Editing a nanobody against a Synechocystis DUF4351 protein

The nanobody in this design run covers a mostly helical surface of a DUF4351 domain-containing protein from an unclassified Synechocystis. One helix offers a row of largely charged and polar side chains, and a short loop leads to a second stretch mixing small, greasy and charged ones. The structures and every shift in binding described here come from computation, with no measurement to confirm them.

The target, possibly one domain of the full protein: MLQGIERGQKSLLLKQIRHRFGELNAVNLSRIDILTVPQLEQLGEVLLDCSDFAELEQWLAAQSETPERKI

The starting nanobody: QVQLQESGGGLVQAGGSLRLSCAASGRTDGLSVVAWFRQTPGKEREFVAAILWRDGYTLYADSVKGRLTISRGNAKNTVSLQMNVLKPDDTAVYYCAAVVIRGGRPYEYWGQGTQVTVSS

The predicted pose of the binder on its target:
């Protein structure tokens, strides 16, 4: 159940990102691969609001290196 | 440390097929993405295909969609790129890249590349 929802959200978001910004590098693909469902929901909102790929990339990087995850 | 070894490149006639393989060894726990990129002289490296390791989701560049297929190989931590209906424009060095997540951080590794040459 959760993997199916996660996979569906991830698939749609990847199609949207690639349509808007072009192909992703392997590092950014991995950052999306590991997002939790709440983070994928946030990514959907970020994608609507961001002006360019650099903003999206910064958000992705911040999700994997937050202090909560390091503790 | 992760090592990537590509194989399967070579010379083939237009319309022909090749199967590339990429084997990852070393500290592969946390493997997240395996992808293929290609590069011709004088051009920037271009995305070809990727597989997301957690759920097996695959992506393809529009230029290769329907002709190339990325899949998990038979051996552990191995990826295959089946290349069909090859065209001279597919001539390039093909690089395997892998990303491993450790402590929430991505670490990227690259293979040495394998030459694919498609003659007309």

Residues are numbered sequentially along each chain, without an antibody numbering scheme. Each step edits the nanobody and is compared with the best design so far, called the parent sequence.

Step 1 is S32E+R54N+D55Y, and computed binding drops sharply. No reliable pose emerges. In the parent sequence, S32 in CDR1 hydrogen-bonds to target D33, while R54 and D55 in CDR2 form salt bridges with target E6 and K10, respectively. The edits remove both charges and put an acid near the acidic target D33. Any of these could be responsible.

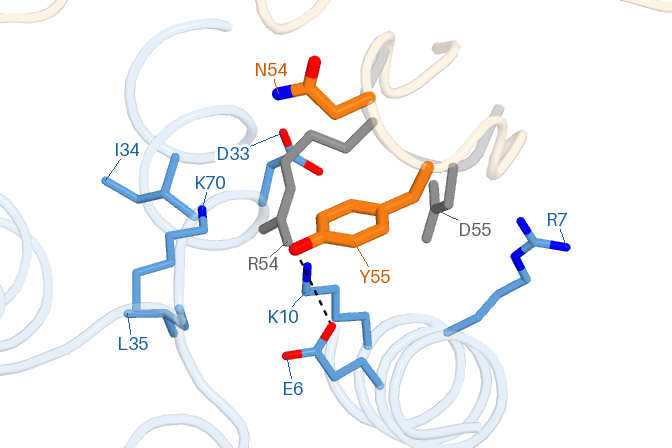
D55Y and R54N near target E6, R7, K10 and D33, with old side chains gray, new ones orange and target residues blue. Throughout, dashed lines are the polar contacts of just the one model drawn; some don't hold up in repeat predictions, and the text doesn't count them.

Step 2, S32N, ranks higher. The asparagine keeps the hydrogen bond to target D33 and adds one to target S30. Its longer, neutral amide can both donate and accept, which probably lets it bridge these polar neighbors. N32 joins the parent sequence.

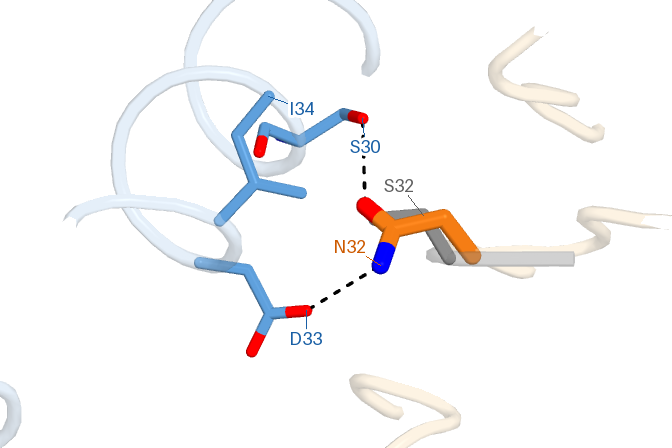
S32N beside target S30, D33 and I34.

Step 3, N32S+L52W+Y57Q, leaves computed binding about level. The restored serine reaches only target S30. In CDR2, W52 trades leucine's contact with target K10 for L14 and L29, and Q57 leaves target S11 and L14 for R7. The tryptophan may make up for losses elsewhere, but the parent sequence stays.

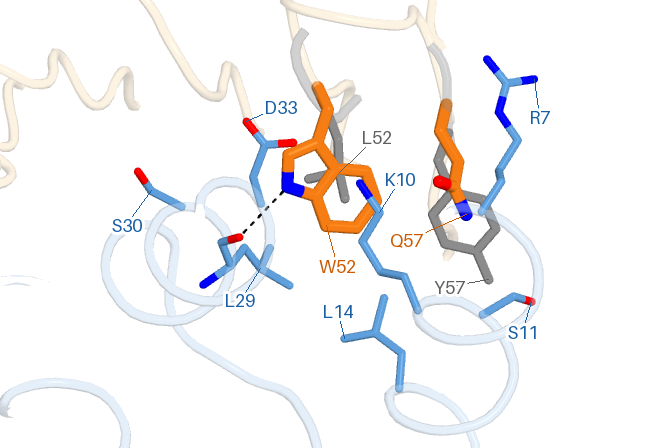
L52W and Y57Q among target R7, K10, S11, L14, L29 and D33.

Step 4, G56F+I101L+G104I, is much less likely to bind, by the model. In the parent's CDR3, I101 rests against target I34 and G104 grazes target S64, while G56 in CDR2 has no lasting contact. Bulky replacements for glycine could strain either loop, though without a dependable pose that remains a guess.

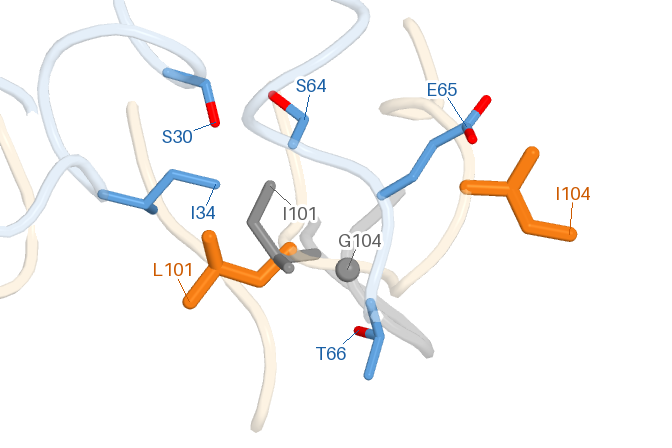
I101L and G104I laid onto the earlier design's pose, near target I34, S64 and E65.

In step 5, V99T has a strongly negative predicted effect, and the model cannot place the nanobody with confidence. V99 in CDR3 sits against target A26, V27 and S30. Threonine has nearly the same shape but swaps a methyl for a hydroxyl, which may be costly to bury with the loop as it stands.

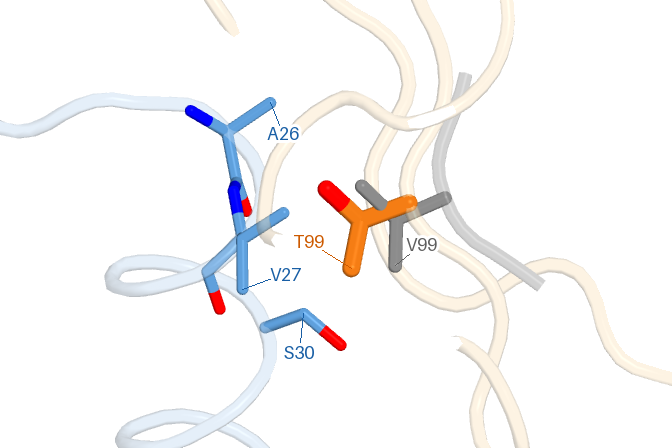
V99T laid onto the earlier design's pose, beside target A26, V27 and S30.

Step 6 makes D55N, which is predicted to bind far more weakly. The aspartate had a salt bridge with target K10 and a backbone hydrogen bond to target R7. Asparagine only brushes them, and the nanobody's L52 loses target K10 too. A negative charge seems to suit this basic spot, despite the nearby target D33.

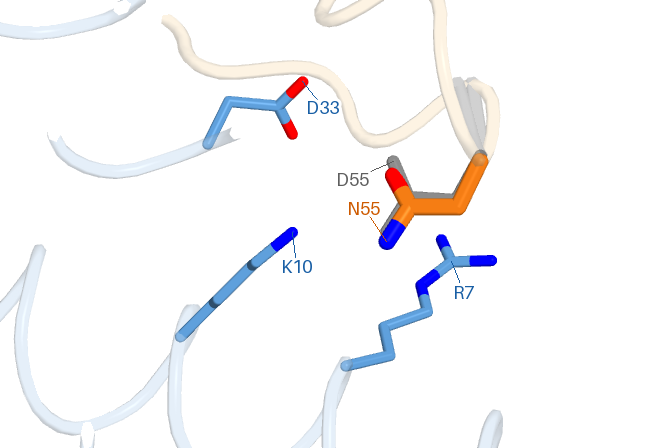
D55N near target R7, K10 and D33.

Step 7, N32S+W53M+V99I, ranks far lower. It gives up the asparagine bridging target S30 and D33, enlarges the side chain against target A26 and V27, and replaces a CDR2 tryptophan with no persistent target contact. There is no trustworthy pose to separate these effects.

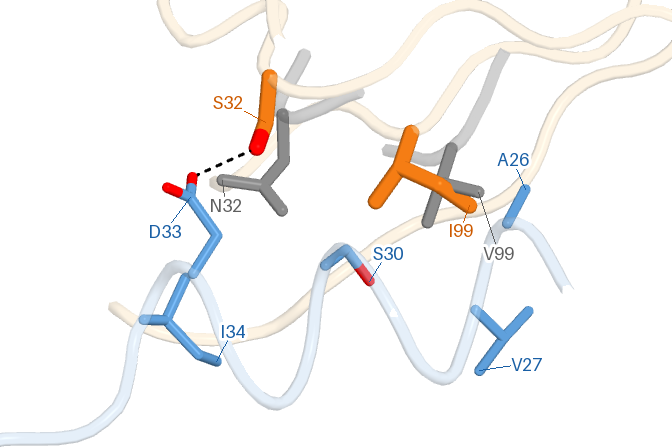
V99I and N32S near target A26, V27, S30 and D33.

With Y57W in step 8, the ranking hardly moves. Tryptophan covers target S11 and L14 as tyrosine did, without the hydrogen bond to S11. The salt bridges to target E6 and K10 also disappear, so these bonds are not always required. The parent sequence keeps its tyrosine.

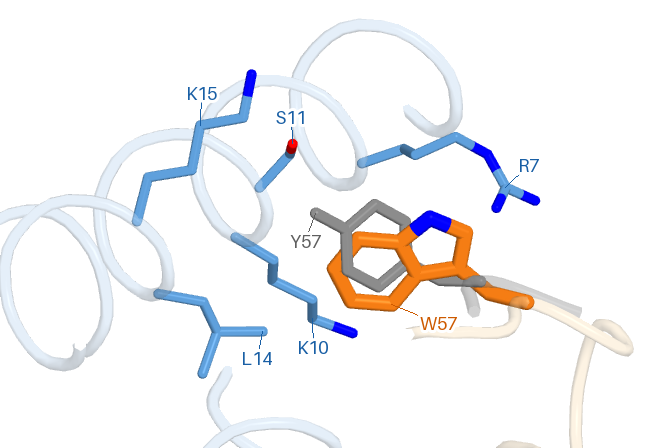
Y57W beside target K10, S11 and L14.

Step 9 tries Y57T, and computed binding falls steeply. Threonine hydrogen-bonds to target R7 but leaves S11 and L14, although the nanobody's L59 picks up the latter. Given the tryptophan result, lost surface coverage is a likelier cause than the lost hydrogen bond to S11. Glutamine also left this patch in step 3, but there W52 was present to reach target L14.

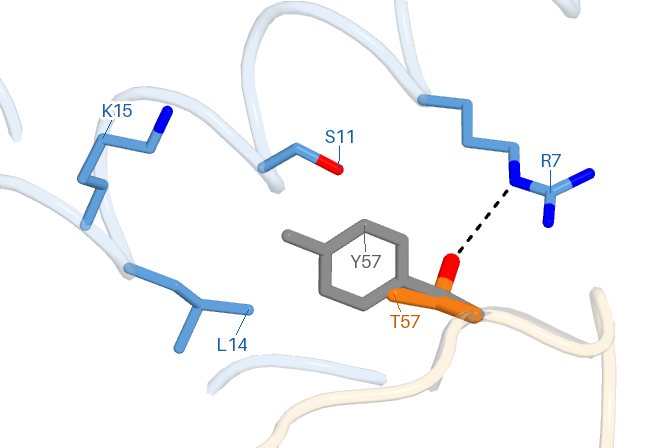
Y57T near target R7, S11 and L14.

Step 10, A50G+D55A+Y57W, is predicted to bind much more weakly. G50 loses a faint contact with target L29, A55 gives up target R7 and K10 for a backbone hydrogen bond to D33, and W57 shifts off target L14. Since Y57W alone was neutral and D55N was damaging, the missing aspartate is the leading suspect.

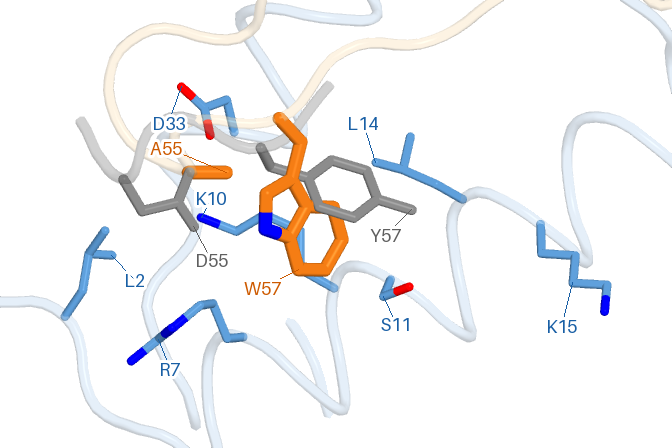
Y57W and D55A near target R7, K10, S11 and D33.

L52H, in step 11, makes the nanobody far less likely to bind, by the model, and yields no credible pose. Leucine lies against target K10 and D33, presumably along their carbon portions. Tryptophan fitted here in step 3, so histidine's polarity is a more plausible problem than its size.

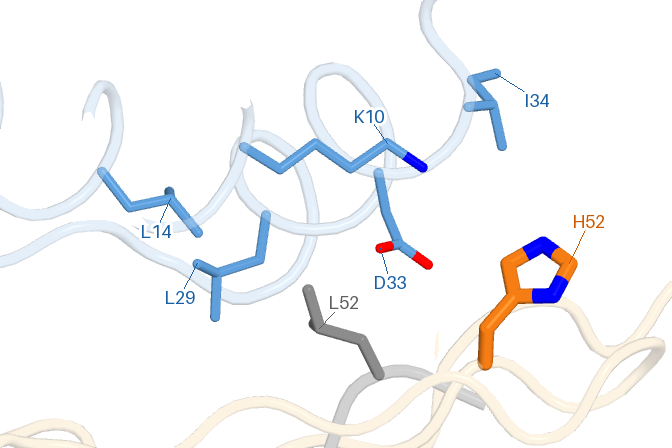
L52H among target K10, L14, L29 and D33.

Step 12, V33N+R54G+V99F, also ranks far lower. The parent's V33 in CDR1 nestles against target L29 and S30, and its R54 pairs with target E6 and D33. The edits make the former polar, strip away the latter and put a large ring beside target A26. No pose is firm enough to show which matters most.

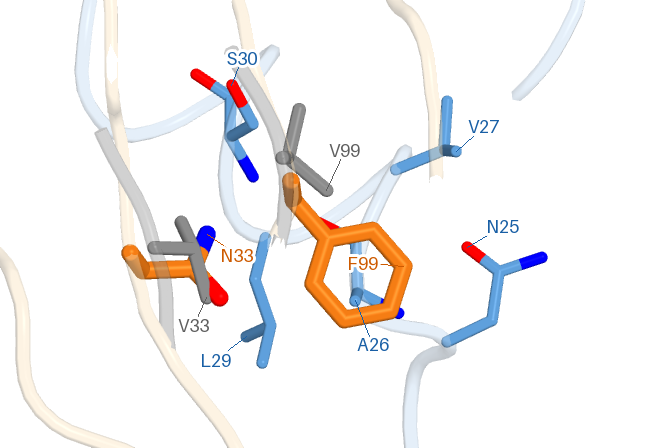
V99F and V33N laid onto the earlier design's pose, near target A26, V27, L29 and S30.

The predicted effect of step 13, P106T, is negative. Proline in CDR3 presses against target V27, whereas threonine scarcely reaches it. This suggests that the position benefits from nonpolar contact with the target.

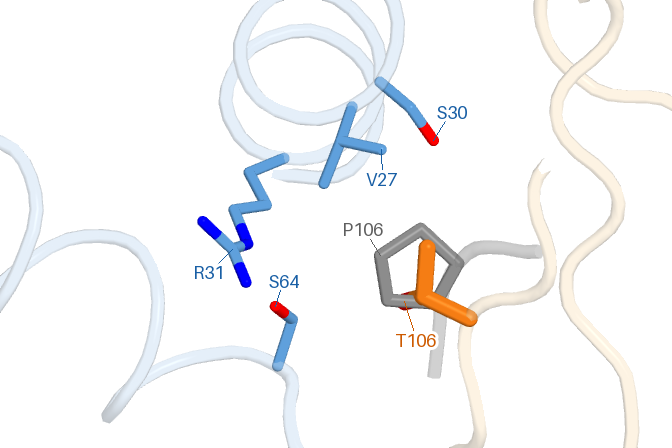
P106T near target V27, S30 and R31.

Step 14 combines R54K+Y57W+V99R, and computed binding goes down a long way, with no convincing pose. Lysine keeps the charge facing target E6 and D33 but lacks arginine's broad hydrogen-bonding group. R99 brings a long, charged chain to the compact patch at target A26 and V27. Either seems a likelier cause than the previously tolerated W57.

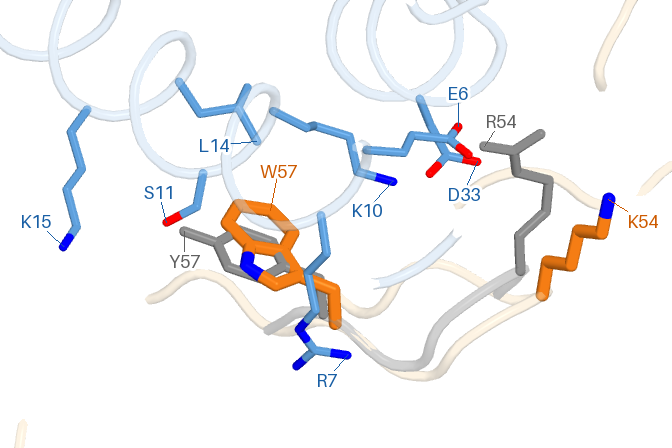
Y57W and R54K laid onto the earlier design's pose, near target E6, K10, S11, L14 and D33.

Step 15, V99T+P106I+Y107N, is predicted to bind more tightly. T99 keeps valine's contacts and adds a hydrogen bond to target S30. I106 moves from proline's place on target V27 to S30, R31 and I34, while position 107 stays off the target. The nanobody's V33 gains target A26, though the salt bridges to target E6 and K10 lapse.

V99T alone was very damaging, so its effect depends on its companions. Perhaps replacing the rigid proline lets CDR3 settle where the hydroxyl finds a partner. All three edits enter the parent sequence.

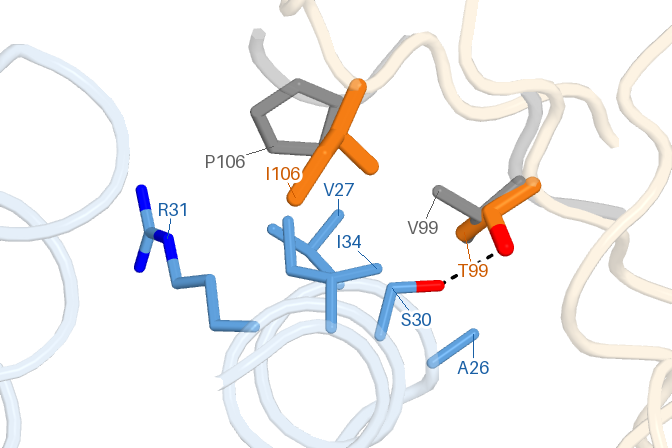
V99T and P106I beside target A26, V27, S30, R31 and I34.

Step 16, V33W+L52N+Y57W, ranks lower. W33 gains a hydrogen bond to the backbone of target L29 but loses A26. N52 hydrogen-bonds to target D33 in place of leucine's packing, and W57 spreads onto target R7 and K10. Meanwhile L59 comes off target R18, and T99 stops packing against target S30. The new bonds apparently fail to repay the disturbed fit.

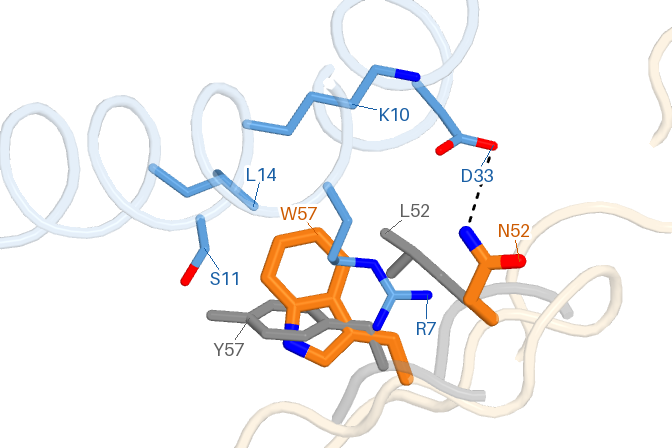
Y57W and L52N near target R7, K10, S11, L14 and D33.

For step 17, G56D+T58L+R102D, computed binding goes up. D56 only skims target R7, and neither L58 in CDR2 nor D102 in CDR3 holds a target contact. The gains appear nearby: L52 returns to target K10, R54 to target E6, and D55 to its backbone hydrogen bond with target R7. A more negative nanobody may suit this basic helix, or CDR2 may be better positioned. No single edit can be credited, and all three are carried forward.

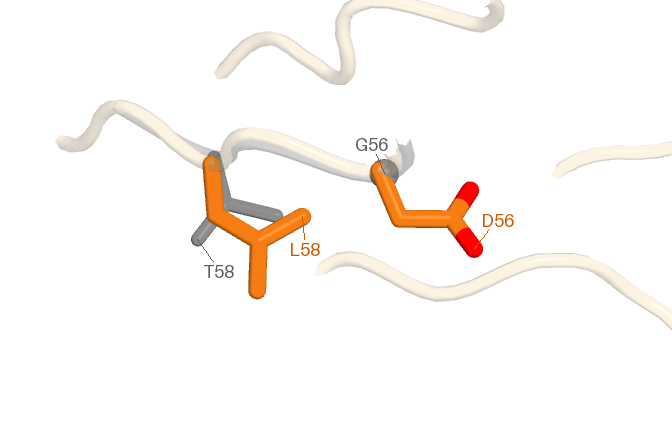
G56D and T58L, with no target residue close enough to be drawn.

Step 18, R54N+Y57L+T99N, has a large negative predicted effect. N54 loses the salt bridges to target E6 and D33. L57 gives up target L14 and the hydrogen bond to S11, and N99 bonds to target A26 and S30 but leaves V27. D55 also loses its salt bridge with target R7. The damage may be shared among these changes.

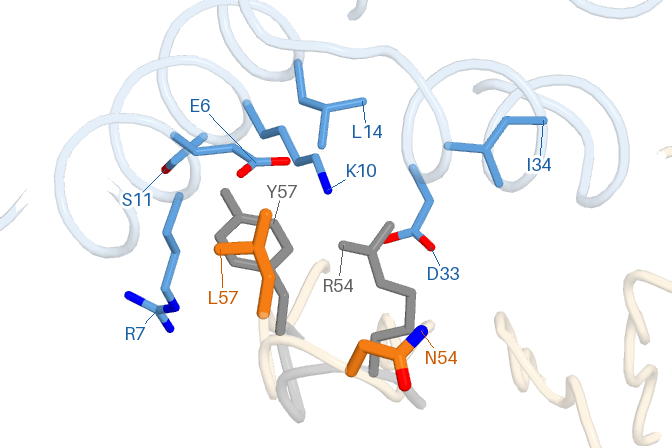
Y57L and R54N near target E6, R7, S11, L14 and D33.

The best design is therefore the one from step 17, carrying S32N+G56D+T58L+V99T+R102D+P106I+Y107N. It ranks far above the start, and its interface is modelled with confidence.

Its sequence: QVQLQESGGGLVQAGGSLRLSCAASGRTDGLNVVAWFRQTPGKEREFVAAILWRDDYLLYADSVKGRLTISRGNAKNTVSLQMNVLKPDDTAVYYCAATVIDGGRINEYWGQGTQVTVSS

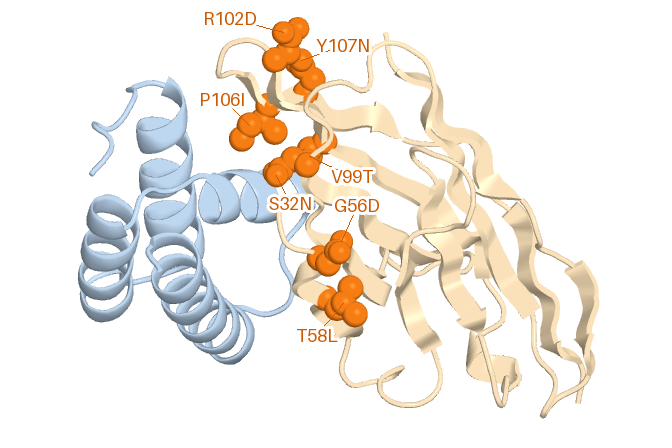
The final complex, with the target pale blue, the nanobody pale orange and side chains that differ from the start as orange spheres.

On the target's first helix, the predictions favor a CDR2 with aspartate at 55 facing target R7 and K10, an aromatic ring at 57 over target S11 and L14, and a nonpolar residue at 52 between target K10 and D33. They also appear to favor arginine at 54, bridging target E6 and D33, although it was only ever replaced alongside other edits. The nanobody's L59 and Y60 meet target R18 and its F47 meets target E23, contacts that no edit tested directly.

On the second helical stretch, the model prefers asparagine at 32 to link target S30 and D33, and compact side chains at 33 and 99 against target A26 to S30. Threonine at 99 is favored only in the company of I106 and N107, with the isoleucine lying on target V27, S30 and R31. The predictions argue against neutralizing 55, shrinking 57 to threonine, or putting small polar residues at 52 or 106, and every combination with a larger side chain at 99 ranks far lower.